# Editing a minibinder against a Streptomyces head-tail adaptor protein

Target, the head-tail adaptor protein (possibly one domain of it): MLAVGTTTITVYRGTTTDAWGDEADTDTPVHTGIVASITEQSRRVTTRDDPTPRIVRYAVSRVTAGTDITDQDRIRDERTGAVYIVEAVSSMNSPVVAADLRLDLRRTT

Starting binder, 89 residues: SRENREIARILHRLIEEFRRRYEEVRGDPEGVARVAADLMAKADEQLSKFSPEVRAQMLAVFAATMGDYISDRMIDDAEEAAAEAEASQ

The two are predicted to dock like this:
């Protein structure tokens, strides 16, 4: 069963430089406790150059309009501990749905 | 915030209920619409203790979440049907 559910998320943004000059992700959140849904999927994908199927994991999240989240932010699902990278943010109006911020996510953990 | 965690728990329970009831009506568009409408009514009732703005915003997130689930399940079903048709050739 793929992950589906409404949770709170924590948003992290940017990197820092450690004592050895190596780039490291920040661990200080820019936002916490944001209500979000996350729907996780796996899809088989092939290309013309490589017909062998690969499993690609992706997720979609919904948050309220005006939420401060940008591409390349990292989010943590506080219910499951799963961490995602935000690959795209889009504002969408739907005749059925008033929530207009969709996040396309890639799971890293 | 404590309020947001409570909202998330309410909606999480309702999404789990939707997933269970969806399986009973999978493949029946009128049944799916009826279950979704029932769950929207439940969400509206259980969010009634919050401000009208919060209630409206969270109902929109909930509706979108059910919509995402339905769309993904319909894609899964179409892929399964296509695979069965090829196997029957």
């Amino acid at each position: 069963m793929l992950a589906v559910g409404t949770t709170t998320i924590t948003v992290y943004r940017g990197t820092t430089t450690d004592a050895w000059g190596d780039e490291a992700d920040t661990d200080t959140p820019v936002h916490t406790g944001i209500v979000a849904s996350i729907t996780e999927q796996s899809r088989r994908v092939t290309t013309r150059d490589d017909p062998t199927p690969r499993i690609v994991r992706y997720a979609v999240s919904r948050v309220t309009a005006g939420t401060d989240i940008t591409d390349q932010d990292r989010i943590r699902d506080e219910r499951t501990g799963a961490v995602y990278i935000v690959e795209a943010v889009s504002s969408m109006n739907s005749p059925v749905v008033a929530a207009d911020l969709r996040l396309d996510l890639r799971r890293t953990t | 915030s404590r309020e947001n965690r409570e909202i998330a728990r309410i909606l999480h329970r309702l999404i789990e209920e939707f997933r269970r009831r969806y399986e009973e009506v999978r493949g029946d568009p009128e049944g799916v619409a009826r279950v979704a409408a029932d769950l929207m009514a439940k969400a509206d009732e259980q969010l009634s203790k919050f401000s009208p703005e919060v209630r409206a915003q969270m109902l929109a997130v909930f509706a979108a979440t059910m919509g995402d689930y339905i769309s993904d399940r319909m894609i899964d079903d179409a892929e399964e049907a296509a695979a069965e048709a090829e196997a029957s050739q």

The site lay mostly on the target's strands. Binder helix 1 ran along target V4 to T7 and reached G33, V35 and the loop residue R79. Helix 3 covered target S37, Q41 and R62 to T64. All structures and outcomes here were computed by structure prediction, and none was measured. Each round edited the best design so far, called the parent sequence.

## Round 1: H12R

Binder H12, in helix 1, rested against target R79. Arginine here was predicted to be strongly destabilizing for binding, and the variant could not be placed reliably. A positive charge beside R79 may have caused repulsion.

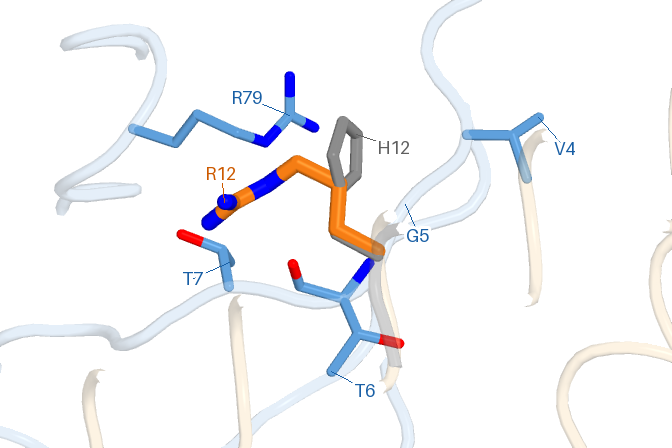
H12R overlaid on the parent pose, with the old side chain gray, the new one orange, and target residues including T6 and R79 blue. The close-ups each come from a single predicted structure, whose polar contacts are dashed; the description keeps to bonds found in a majority of the models.

## Round 2: A60F

Binder A60, in helix 3, touched the target loop at A98. Phenylalanine was a large predicted setback, leaving no dependable pose. Its ring probably needed more room than the loop allowed.

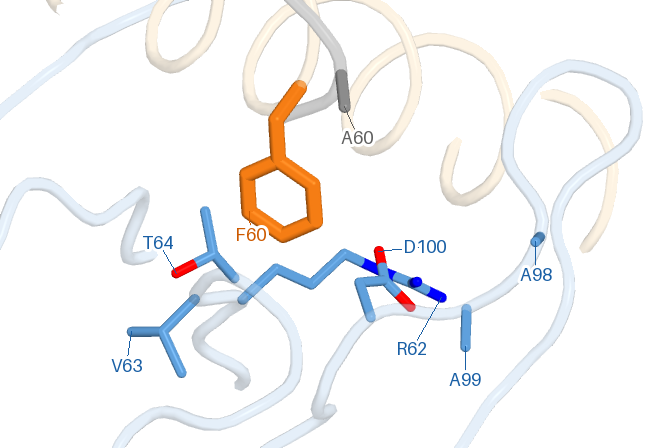
A60F near target R62, T64 and A98.

## Round 3: R19Y

Binder R19, in helix 1, leaned on target V4. Tyrosine severely compromised predicted affinity, and the binding geometry became uncertain. A rigid ring may have fitted poorly where arginine could bend aside.

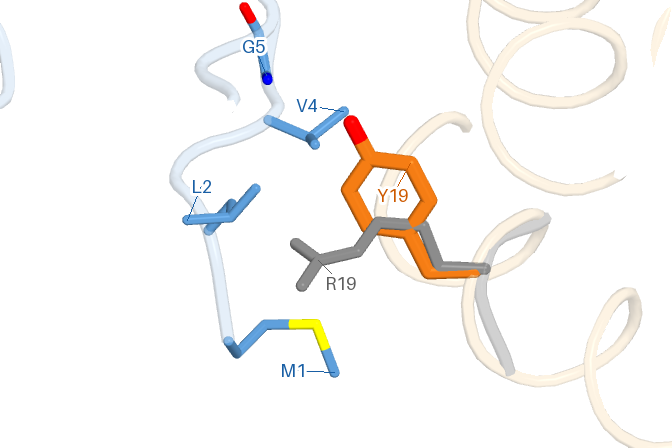
R19Y overlaid on the parent pose, near target L2 and V4.

## Round 4: A64M

Binder A64, in helix 3, sat against target R62. The methionine variant was predicted to bind far less strongly, with no convincing placement. Alanine's lone methyl group likely let the helix approach closely.

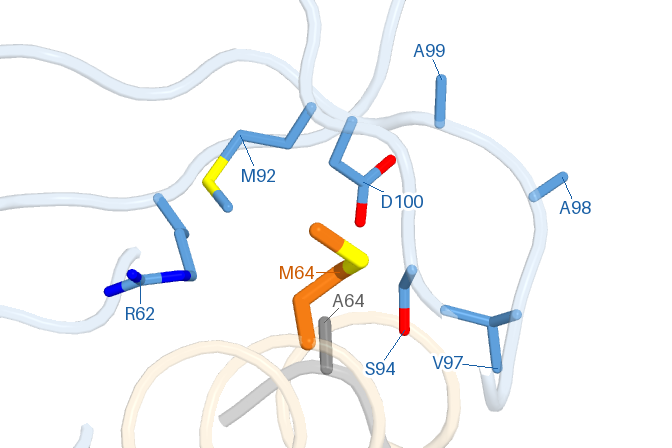
A64M near target R62, M92 and V97.

## Round 5: A8S

Binder A8, in helix 1, contacted target T7. Serine was computed to be highly destabilizing for binding, and no reliable complex emerged. Although small, its hydroxyl may have been shielded from water without gaining a hydrogen-bond partner.

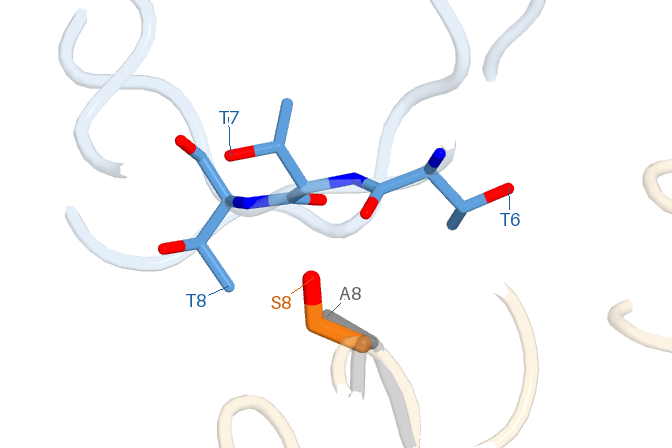
A8S overlaid on the parent pose, near target T6, T7 and T8.

## Round 6: F18L

Binder F18, in helix 1, made no consistent contact with the target. Leucine was a large predicted improvement, and F18L entered the parent sequence.

L18 had no consistent target partner either, but contacts appeared elsewhere: binder A8 met target T6, binder I15 met target V4, and binder D72 formed a salt bridge with target R43. The smaller side chain may have let the helices settle differently, although the contacts alone did not establish why.

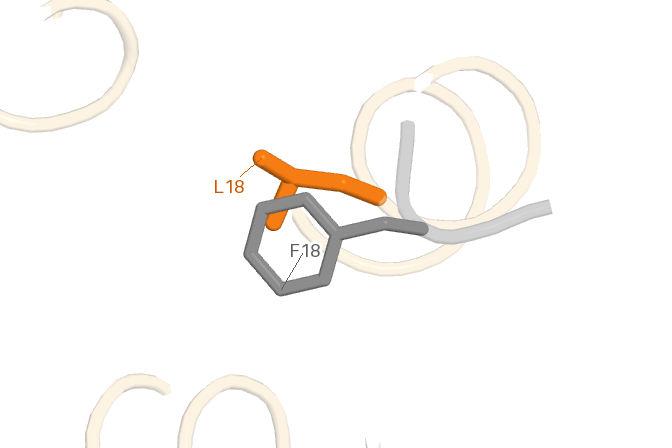
F18L, with no target residue close enough to draw.

## Round 7: A64F

Binder A64 still lay against target R62. Phenylalanine sharply compromised predicted affinity and left the pose unresolved. As with methionine, added bulk was the likely problem.

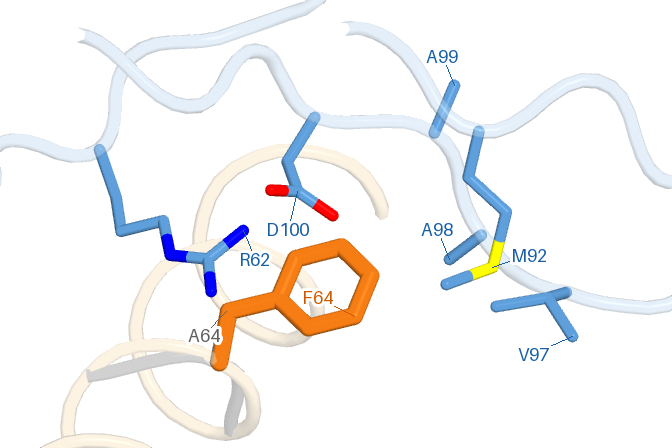
A64F overlaid on the parent pose, near target R62, M92 and V97.

## Round 8: V61H

Binder V61, in helix 3, nestled against target R62, V63 and T64. The histidine variant was predicted to bind much less strongly.

The binder shifted, and H61 touched target S37 instead. In helix 1, H12, I15 and R19 lost their respective contacts with target R79, G5 and V4. A larger, polar ring probably could not occupy valine's niche, with consequences across the interface.

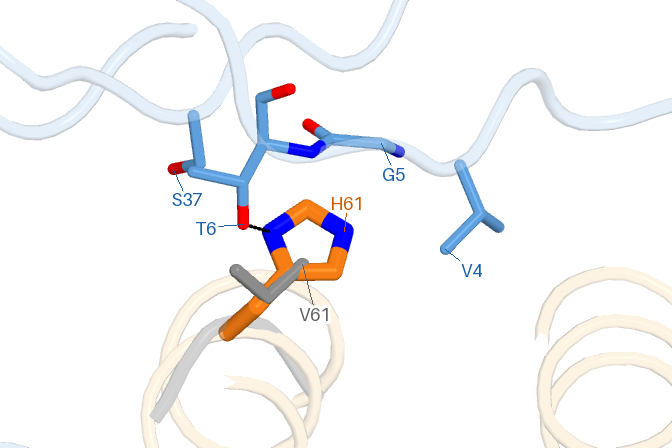
V61H near target V4, T6 and S37, with the old binder overlaid on the new pose.

## Round 9: D68N

Binder D68, in helix 3, formed a salt bridge with target R62. Asparagine was modelled as strongly destabilizing for binding, with no trustworthy pose. Because this edit kept the size but removed the charge, it suggested that the ion pair mattered.

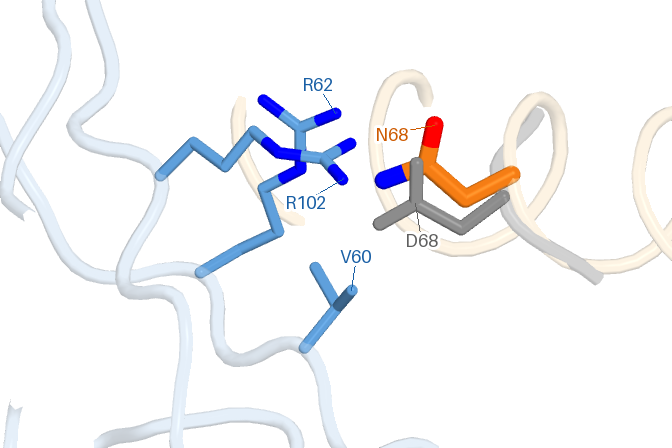
D68N overlaid on the parent pose, near target V60, R62 and R102.

## Round 10: V61W

Tryptophan replaced binder V61, which touched target R62 to T64. This was a major predicted setback, and the binder had no clear placement. Together with histidine, it suggested a space too tight for rings.

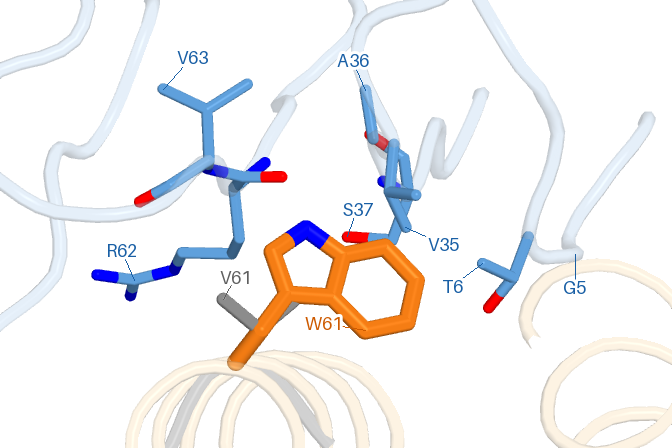
V61W overlaid on the parent pose, near target V35, S37, R62 and V63.

## Round 11: N4Y

Binder N4, in helix 1, hydrogen-bonded to the backbone of target G33 and touched V35. Tyrosine greatly compromised predicted affinity, giving no reliable arrangement. Its hydroxyl probably lay too far out to replace the short amide's bond.

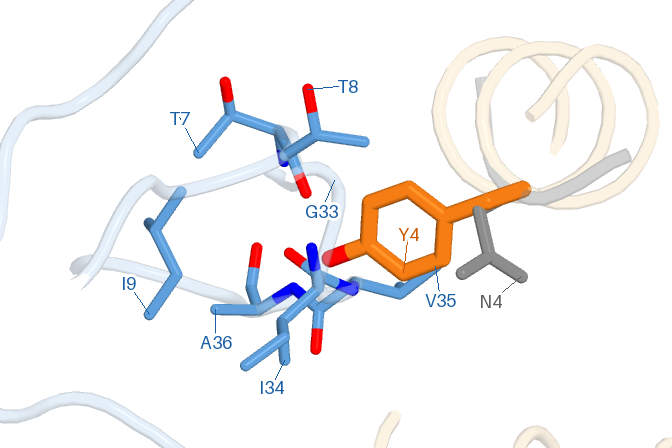
N4Y overlaid on the parent pose, near target G33, I34 and V35.

## Round 12: N4D

Aspartate kept the shape of binder N4, the partner of target G33 and V35. The variant was predicted to bind far less strongly, and its pose was uncertain. Asparagine can donate a hydrogen bond to a backbone carbonyl and charged aspartate cannot, which may explain the loss.

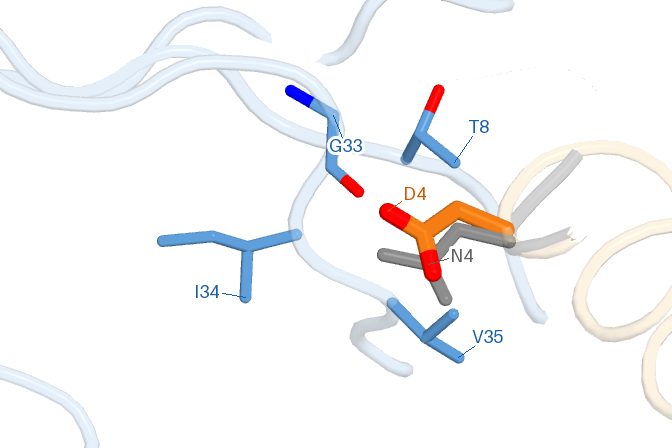
N4D overlaid on the parent pose, near target T8, G33 and V35.

## Round 13: A8S

Serine was tried again at binder A8, which now touched target T6 and T7. It was predicted to be very destabilizing for binding, without a dependable complex. This spot apparently preferred a nonpolar methyl group with or without F18L.

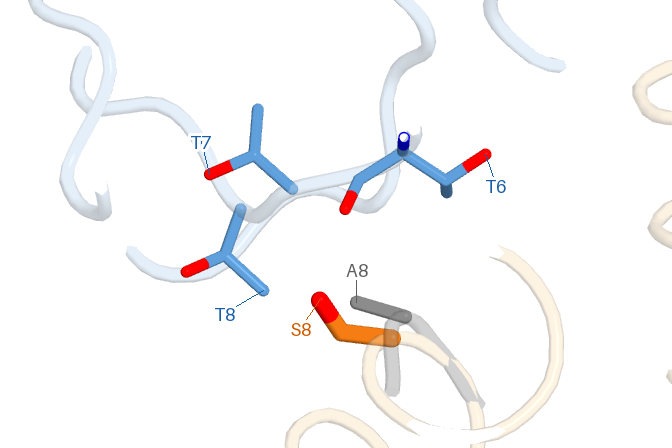
A8S overlaid on the parent pose, beside target T6 to T8.

## Round 14: R19V

Valine replaced binder R19, which lay against target V4. The edit was a predicted improvement, and R19V joined F18L in the parent sequence.

V19 only grazed target V4. Binder H12 gained a hydrogen bond to the backbone of target T6, while target Q41 exchanged a hydrogen bond with binder D72 for one with D76. Unlike tyrosine, a compact side chain may have allowed both helices to adjust favorably.

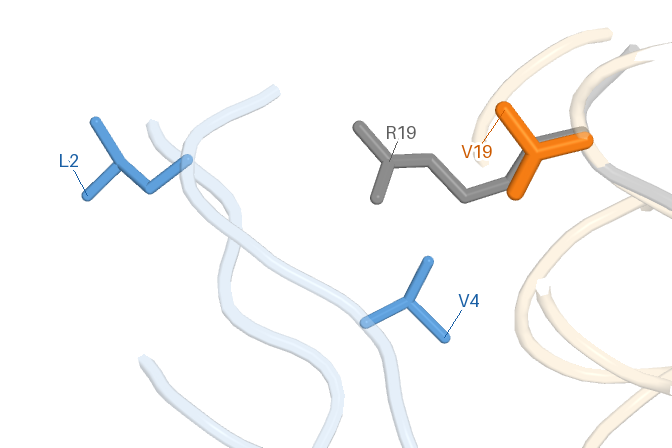
R19V near target L2 and V4.

## Round 15: L11K

Binder L11, in helix 1, pressed against target T6. Lysine badly compromised predicted affinity, and no settled pose remained. Burying a charge in place of a hydrophobic contact was probably costly.

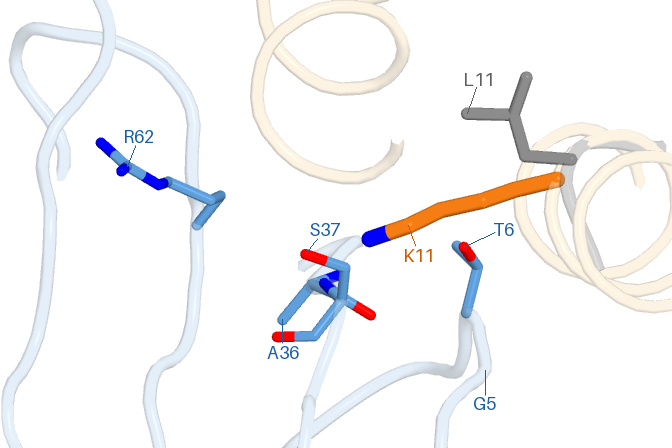
L11K overlaid on the parent pose, near target T6, S37 and R62.

## Round 16: N4F

Phenylalanine replaced binder N4, which bonded to target G33 and touched V35. The variant was expected to bind much less strongly and could not be positioned with confidence. All three edits here pointed to a need for a short hydrogen-bond donor.

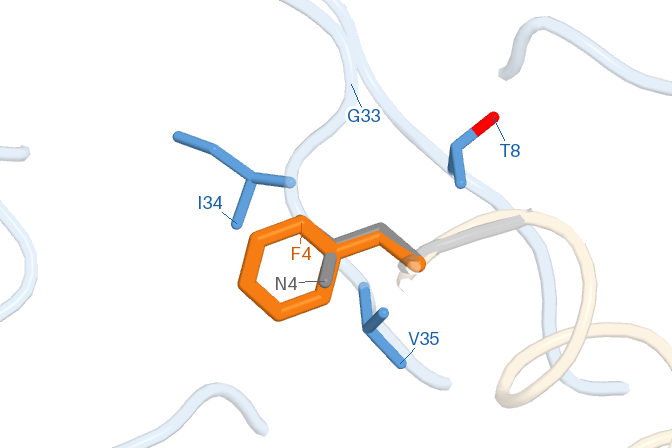
N4F overlaid on the parent pose, near target G33 to V35.

## Round 17: A56L

Binder A56, in helix 3, had no regular target partner. Leucine was predicted to be roughly neutral for binding and was not carried forward. It also stayed clear of the target, which likely explained the tolerance.

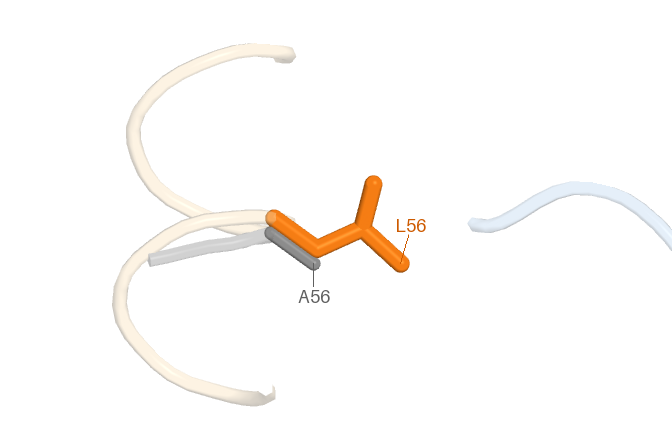
A56L, with no target residue near enough to show.

## Round 18: A64M

Methionine again replaced binder A64 beside target R62, now with F18L and R19V present. It was a large predicted setback.

This time M64 kept the R62 contact, and binder D68 gained a salt bridge with target R102. However, target R43 lost both its salt bridge with binder D72 and its contact with binder I75. The extra bulk may have levered the later part of helix 3 away.

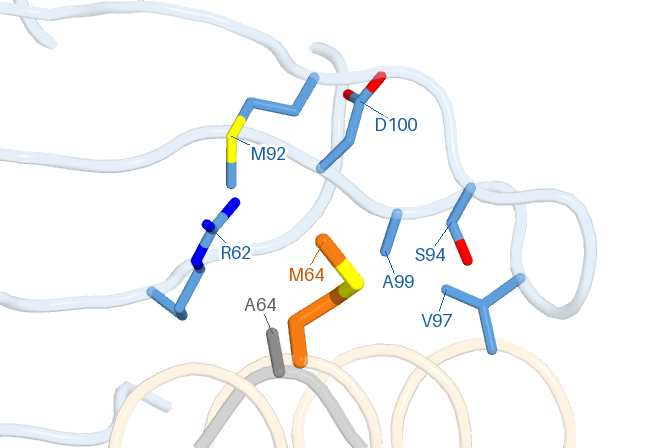
A64M near target R62, M92 and D100.

## What the target wants from a binder

The best design carried F18L and R19V, and its predicted interface was confident and far better than the start's: SRENREIARILHRLIEELVRRYEEVRGDPEGVARVAADLMAKADEQLSKFSPEVRAQMLAVFAATMGDYISDRMIDDAEEAAAEAEASQ

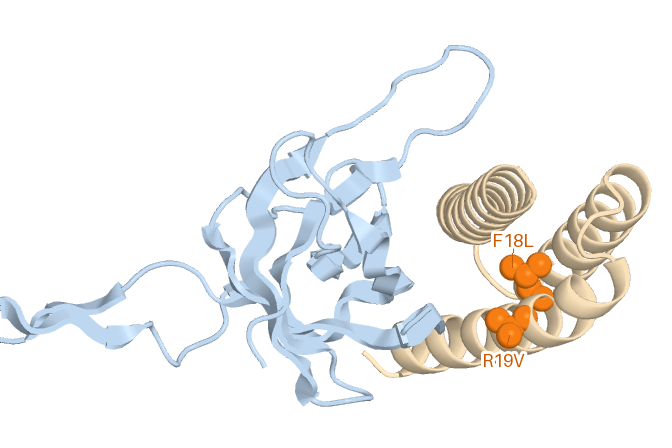
The final complex, with the target pale blue, the binder pale orange, and the F18L and R19V side chains as orange spheres.

In binder helix 1, the predictions favored a short amide at N4 for the backbone of target G33, and nonpolar A8 and L11 against target T6 and T7. They preferred histidine to arginine at position 12. Leucine at 18 and valine at 19 seemed to help indirectly, through contacts made by other residues.

In binder helix 3, they favored small residues at A60 and A64, compact hydrophobic V61 against target R62 to T64, and a negative charge at D68 facing target R62. Binder D72 and D76 also paired with target R43 in the final model, though neither was edited.

The changes they disfavored were rings at binder positions 4, 19, 60 and 61, bulk at 64, a hydroxyl at 8, added charge at 4, 11 or 12, and loss of the charge at 68.